The binder covered a mostly helical surface on a DUF1127 domain-containing protein from Rhodobacterales, a patch that combined arginines, glutamines and acidic residues with nonpolar side chains such as leucine, valine and alanine. It was a 94-residue minibinder that met this surface with three strands and nearby loops. Every structure and binding effect here was computed rather than measured.

The target sequence, possibly one domain of the full protein: MASITTNTTTRDTFFANLRASVADAFRSAVQMRQYRATVTQLSALSTRELDDLGIARCEIKSVSRTAVYGI

The starting binder: SRIRDAALRELERQARHMGEGAQLFRFTVPDARGERLRVRIFLLRDPDTGRWVALAADLSADDASLRERFRRALAGQDFASLEAIADTVAAVLN

Predicted complex (target, then binder):
Amino acid sequence: MASITTNTTTRDTFFANLRASVADAFRSAVQMRQYRATVTQLSALSTRELDDLGIARCEIKSVSRTAVYGI
Amino acid sequence: SRIRDAALRELERQARHMGEGAQLFRFTVPDARGERLRVRIFLLRDPDTGRWVALAADLSADDASLRERFRRALAGQDFASLEAIADTVAAVLN
């Protein structure tokens, strides 16, 4: 018996794509807040504390970007 | 173990007050001889998965080989939970 699949329509695909786009925007906003908060946290550390972690002060933004975005 | 329980207690305590970004967790644990070692781990929690990434780690041990093993076990690694981090700390220091 052949199955007739009518559940995947242009309308269903549209709502799925819309939900994915909203989730991506939300994720992006969360990452931006995490990035800025991480920069703030590292910037508040003393040079000795940063040195203990192996982080130069000039690397704070790079380290924060990698932490939050993976690169 | 005593090291694992000490680490987990401090990780949980500090995580409760953690903000949005990565944060430096600072605490001490006993070593095998009962001496207190200072642990610093820079941690970020992924809000989507609940997993943790350790971006940097430092141990105040005199033994350079132990400091390096500690760093290698933690820095750049991800963990399913704070328990997993505590387990790793204990495994390195036992």

Each candidate was compared with the template, meaning the best design up to that point, initially the starting binder.

The first swap was Ala22→Ile, in a binder loop where alanine lay against target Thr38 and made a backbone hydrogen bond to it. The candidate ranked lower. It could not be placed reliably on the target, so its contacts were unknown, but a larger side chain may have crowded this close approach.

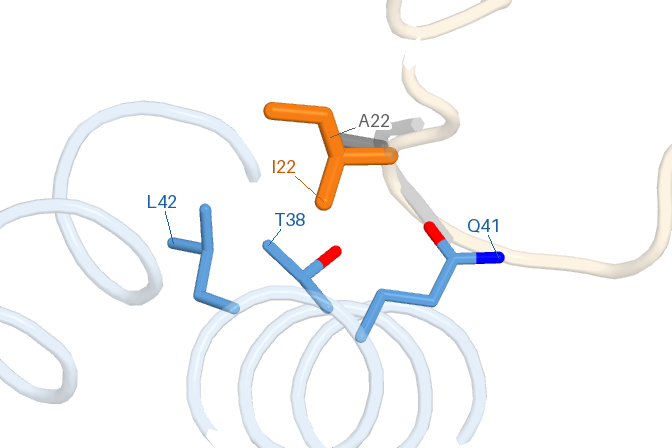
Ala22→Ile beside target Thr38, Gln41 and Leu42, with the old side chain gray, the new one orange and target residues blue. In every panel, a dashed line is a polar contact in that particular model; the text follows the consensus of the predictions, so the two can differ.

On the binder's third strand, Leu55→Ser replaced a leucine that rested on target Ala67. The result was a predicted loss, with no dependable binding mode. Serine is short and polar, and probably could not supply the same nonpolar contact.

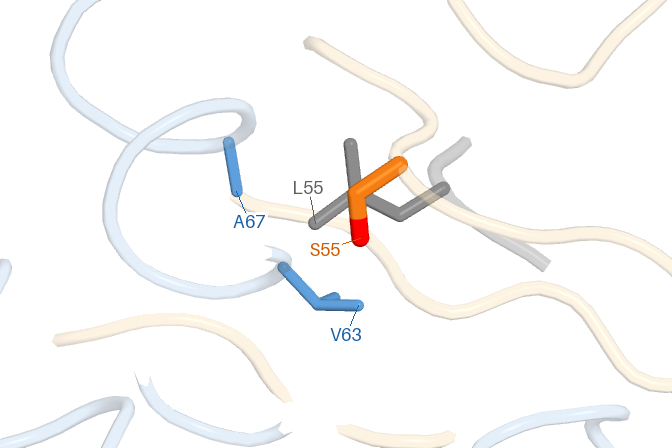
Leu55→Ser with target Val63 and Ala67.

Glu20→Trp changed a binder loop residue that formed a salt bridge with target Arg33 and a backbone hydrogen bond to target Gln34. This swap was expected to reduce affinity. The geometry of the complex was uncertain, though a bulky, neutral ring cannot form a salt bridge, which may explain the drop.

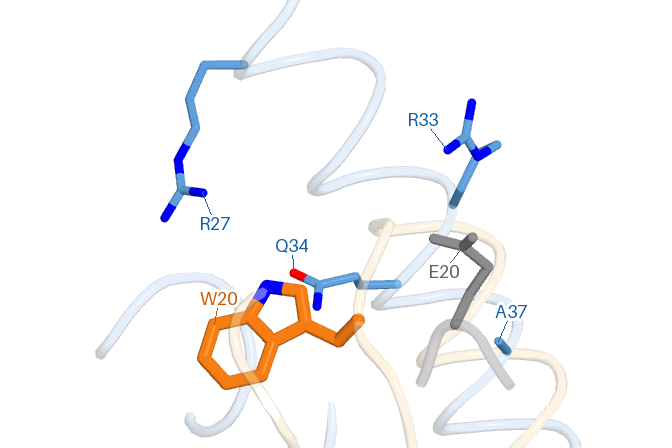
Glu20→Trp laid onto the template's pose, with target Arg27, Arg33, Gln34 and Ala37.

Leu44→Arg altered the binder's second strand, where leucine sat against target Ala67 and Val68. It ranked below the template and gave no trustworthy docked structure. Those two target side chains offer nothing to compensate a charge, so arginine was plausibly a poor match.

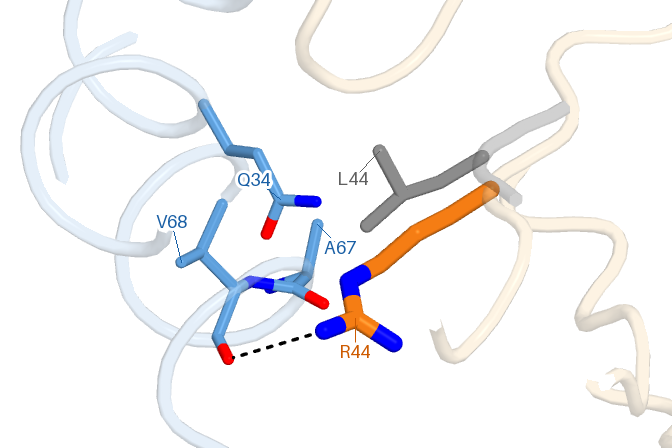
Leu44→Arg near target Gln34, Ala67 and Val68.

Asp48→Leu replaced a binder loop aspartate that was salt-bridged to target Arg27. The swap brought a predicted gain, and this candidate became the template. Leucine packed against the same arginine, while binder Glu20 lost its backbone hydrogen bond to target Gln34. Arginine has a long hydrocarbon stem as well as a charge, and covering it may have been worth more than an ion pair competing with water.

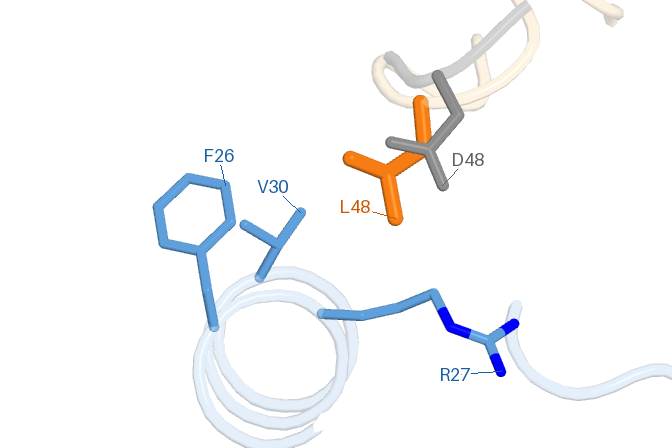
Asp48→Leu with target Phe26, Arg27 and Val30.

Ala22→Glu put an acid at the binder position that touched target Thr38 and hydrogen-bonded to it through the backbone. The candidate ranked far lower. No reliable arrangement emerged; the added length may have obstructed the loop, with partial burial of a charge as a possible further cost.

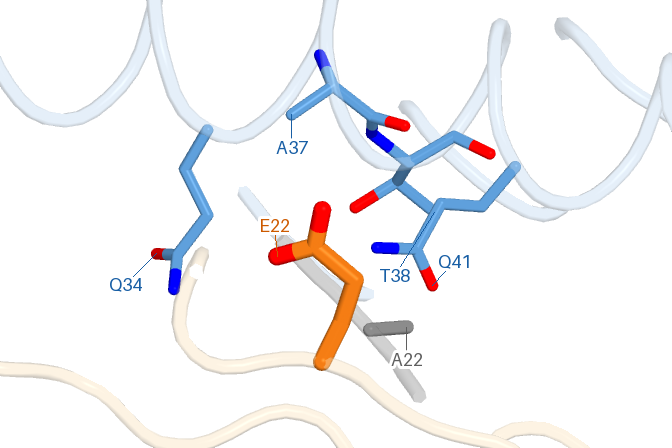
Ala22→Glu among target Gln34, Ala37, Thr38 and Gln41.

In the binder's second strand, Arg40→His exchanged an arginine that both lay against target Asp52 and formed a salt bridge with it. A loss was predicted, and the binder's placement was unresolved. Histidine is shorter and mostly uncharged at neutral pH, so it likely could not maintain the pairing.

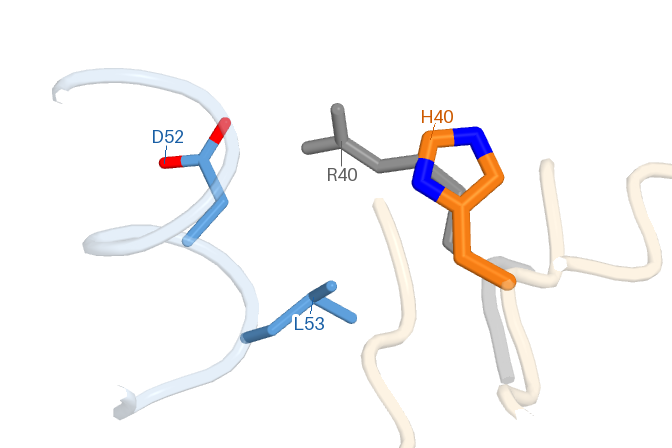
Arg40→His with target Asp52 and Leu53.

Leu48→Val shortened the binder loop residue lying along target Arg27. Predicted affinity was essentially unchanged, and the template kept leucine. Valine only grazed the arginine, which suggested that having a nonpolar residue in place of aspartate mattered more than the exact packing.

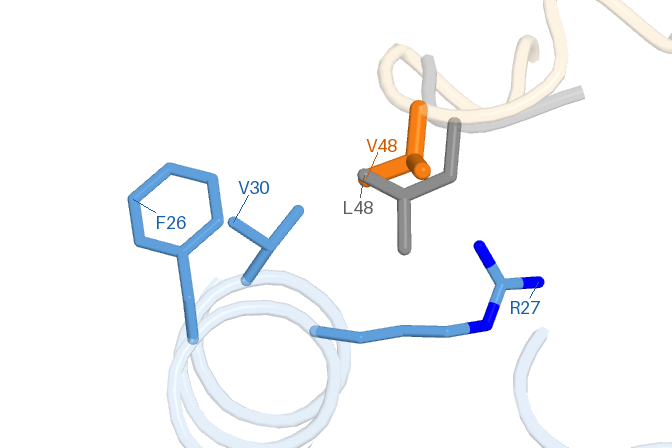
Leu48→Val beside target Phe26, Arg27 and Val30.

Ala22→Tyr introduced an aromatic ring where the binder's alanine met target Thr38. The predicted loss was large. The complex was too uncertain to read contacts from, but the result agreed with those for isoleucine and glutamate in pointing to limited room.

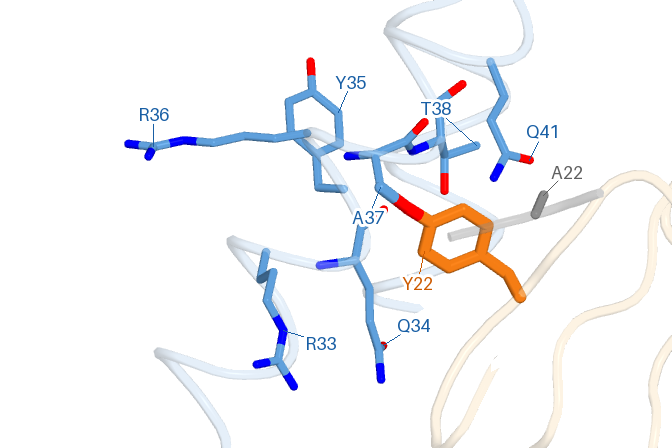
Ala22→Tyr with target Arg33 through Thr38 and Gln41.

Phe42→Tyr added a hydroxyl to a ring on the binder's second strand that, in this template, contacted target Gln41 and Leu42. The candidate ranked lower. Tyrosine touched target Leu42 and Leu53, while binder Leu24 lost its contact with target Leu53 and binder Arg26 lost its salt bridge to target Glu49. The larger, more polar ring may have displaced the first strand, which carried both residues.

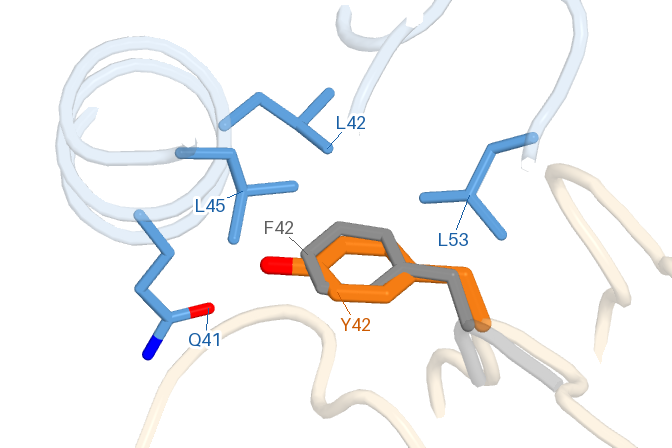
Binder Phe42→Tyr with target Gln41, Leu42, Leu45 and Leu53.

Arg40→Leu made the binder's partner for target Asp52 nonpolar. It was expected to reduce affinity. Leucine made only glancing contact with target Asp52 and Leu53, and although binder Leu48 picked up target Phe26, that apparently did not offset the missing salt bridge.

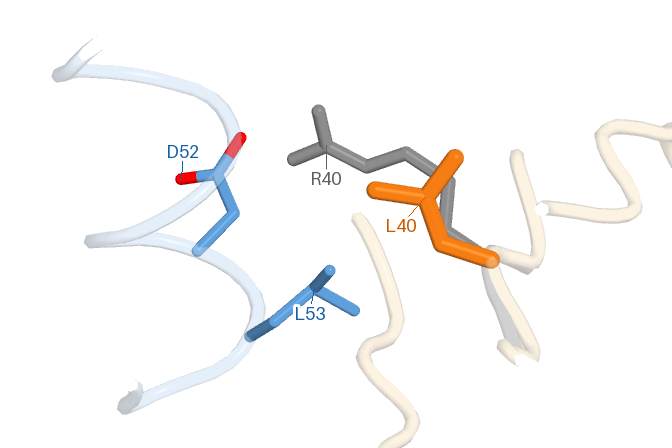
Arg40→Leu near target Asp52 and Leu53.

Arg40→Val placed a short, branched side chain at the same binder site, where arginine had reached target Asp52. This candidate fell far below the template in the ranking and had no credible placement. Valine offers neither the charge nor the reach of arginine, and both may have counted.

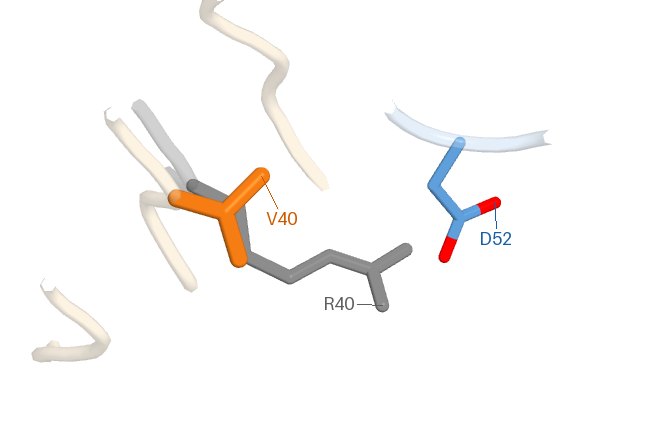
Arg40→Val opposite target Asp52.

Leu55→Tyr enlarged the binder's third-strand leucine, which by then contacted both Val63 and Ala67 of the target. The outcome was a predicted loss, without a well-defined complex. Since serine had also ranked lower, the site seemed to prefer a medium-sized nonpolar residue.

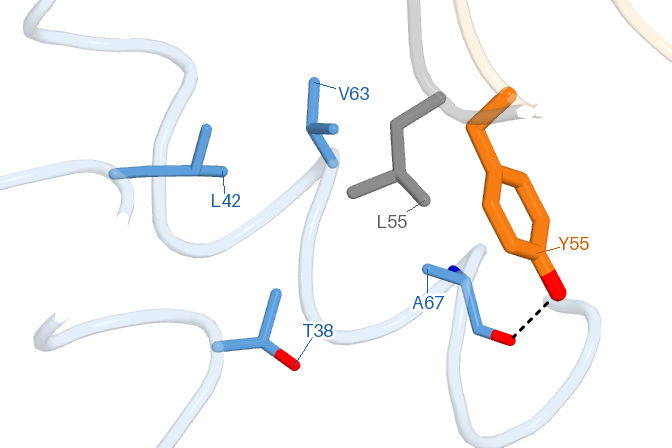
Leu55→Tyr with target Thr38, Leu42, Val63 and Ala67.

On the same binder strand, Val53→His changed a residue that had no consistent contact with the target. The candidate ranked far higher and became the template, retaining Leu48. Histidine settled against target Ala67; elsewhere, binder Leu48 gained contact with target Phe26, and binder Pro47 came away from target Gln34. The ring probably spanned a gap that valine could not, although these modest changes did not fully explain the size of the gain.

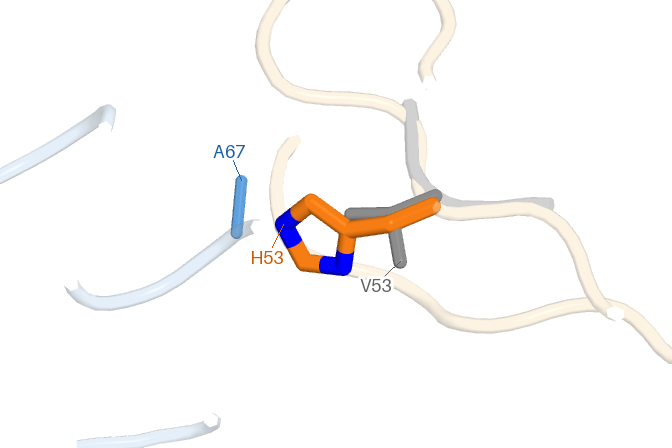
Val53→His beside target Ala67.

Ala22→Leu replaced the binder alanine that still held its contact and backbone hydrogen bond with target Thr38. A large predicted loss followed. Leucine touched target Thr38 and Leu42, but its backbone hydrogen bond went to target Gln41. Binder Gly21 lost a backbone hydrogen bond to target Gln34, and binder Leu24 and Arg40 lost their packing against target Leu53 and Asp52, respectively. Making room for one larger residue appeared to disturb contacts well beyond it.

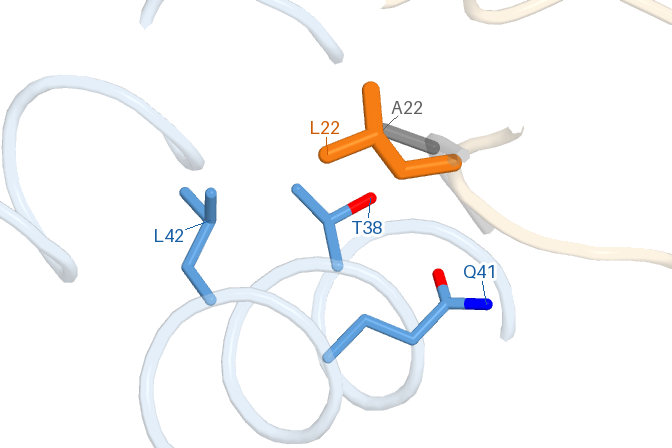
Ala22→Leu with target Thr38, Gln41 and Leu42.

Arg40→Asn substituted a neutral amide for the binder arginine paired with target Asp52. The swap was expected to reduce affinity sharply. Asparagine merely brushed target Asp52 and Leu53, and binder Phe42 traded target Gln41 for Leu53. Polarity alone seemed to be no substitute for a long, positively charged side chain.

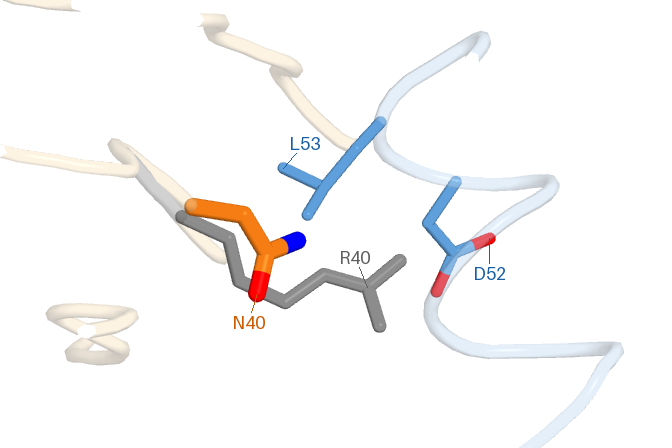
Arg40→Asn beside target Asp52 and Leu53.

Asp58→Glu lengthened an acid on the binder's third strand that lay against target Asp52. It ranked far lower. Glutamate hardly contacted that aspartate, binder Gly21 lost its backbone hydrogen bond to target Gln34, and binder Phe42 parted from target Gln41 and Leu45. A longer acid may have been harder to accommodate beside a like charge, shifting the interface despite the conservative chemistry.

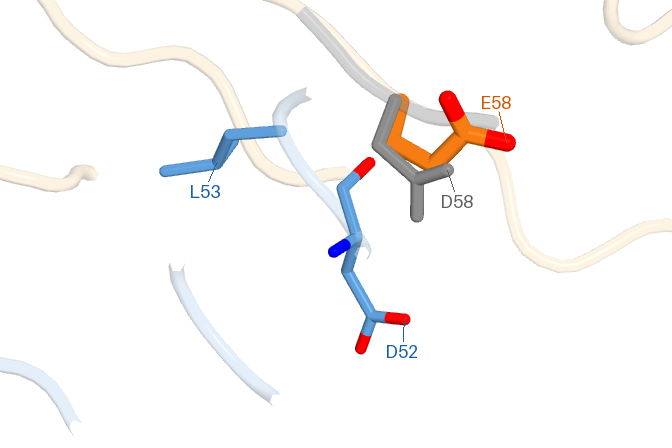
Asp58→Glu with target Asp52 and Leu53.

Phe42→Leu removed the binder ring that lay against target Gln41, Leu42 and Leu45. This swap was expected to enhance affinity and was carried into the template. Of those three partners, the new leucine kept only target Leu42, while binder Pro47 regained target Gln34. The local contacts did not explain the gain, but given the loss with tyrosine, a smaller side chain may have let the surfaces fit with less strain.

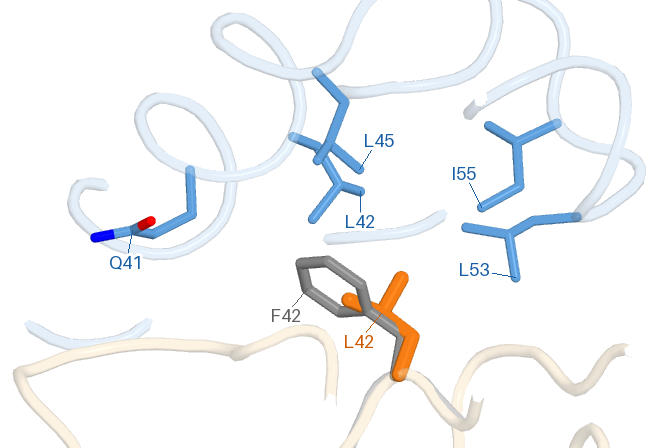
Binder Phe42→Leu among target Gln41, Leu42, Leu45, Leu53 and Ile55.

That candidate was the best overall. It combined Phe42→Leu, Asp48→Leu and Val53→His, ranked far higher than the starting binder, and had a confidently predicted interface.

Its sequence: SRIRDAALRELERQARHMGEGAQLFRFTVPDARGERLRVRILLLRDPLTGRWHALAADLSADDASLRERFRRALAGQDFASLEAIADTVAAVLN

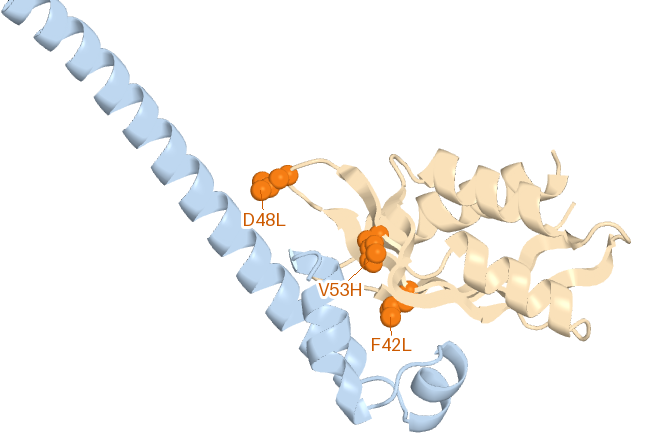
The whole final complex, with the target pale blue, the binder pale orange and the side chains that differ from the start as orange spheres.

For this target, the predictions favored moderately sized nonpolar side chains on the binder's strands: Leu42 against the target's own Leu42, Leu44 against target Ala67 and Val68, and Leu55 against target Val63 and Ala67. Binder His53 added contact with target Ala67, while binder Leu24 and Ala56, neither of them varied, covered target Leu53. At binder position 48, leucine was preferred to aspartate and ended up against target Phe26, Arg27 and Val30; valine did about as well when tried.

Around this packing, the predictions favored keeping binder Arg40 opposite target Asp52 and binder Glu20 opposite target Arg33. Binder Arg26 and Asp46 also formed salt bridges, to target Glu49 and Arg27, though their value was untested. The loop did best with a small alanine at binder position 22, hydrogen-bonded through the backbone to target Thr38. The changes they disfavored in the binder were extra bulk at 22, loss of charge at 20 or 40, arginine at 44, tyrosine at 42 or 55, serine at 55, and a longer acid at 58.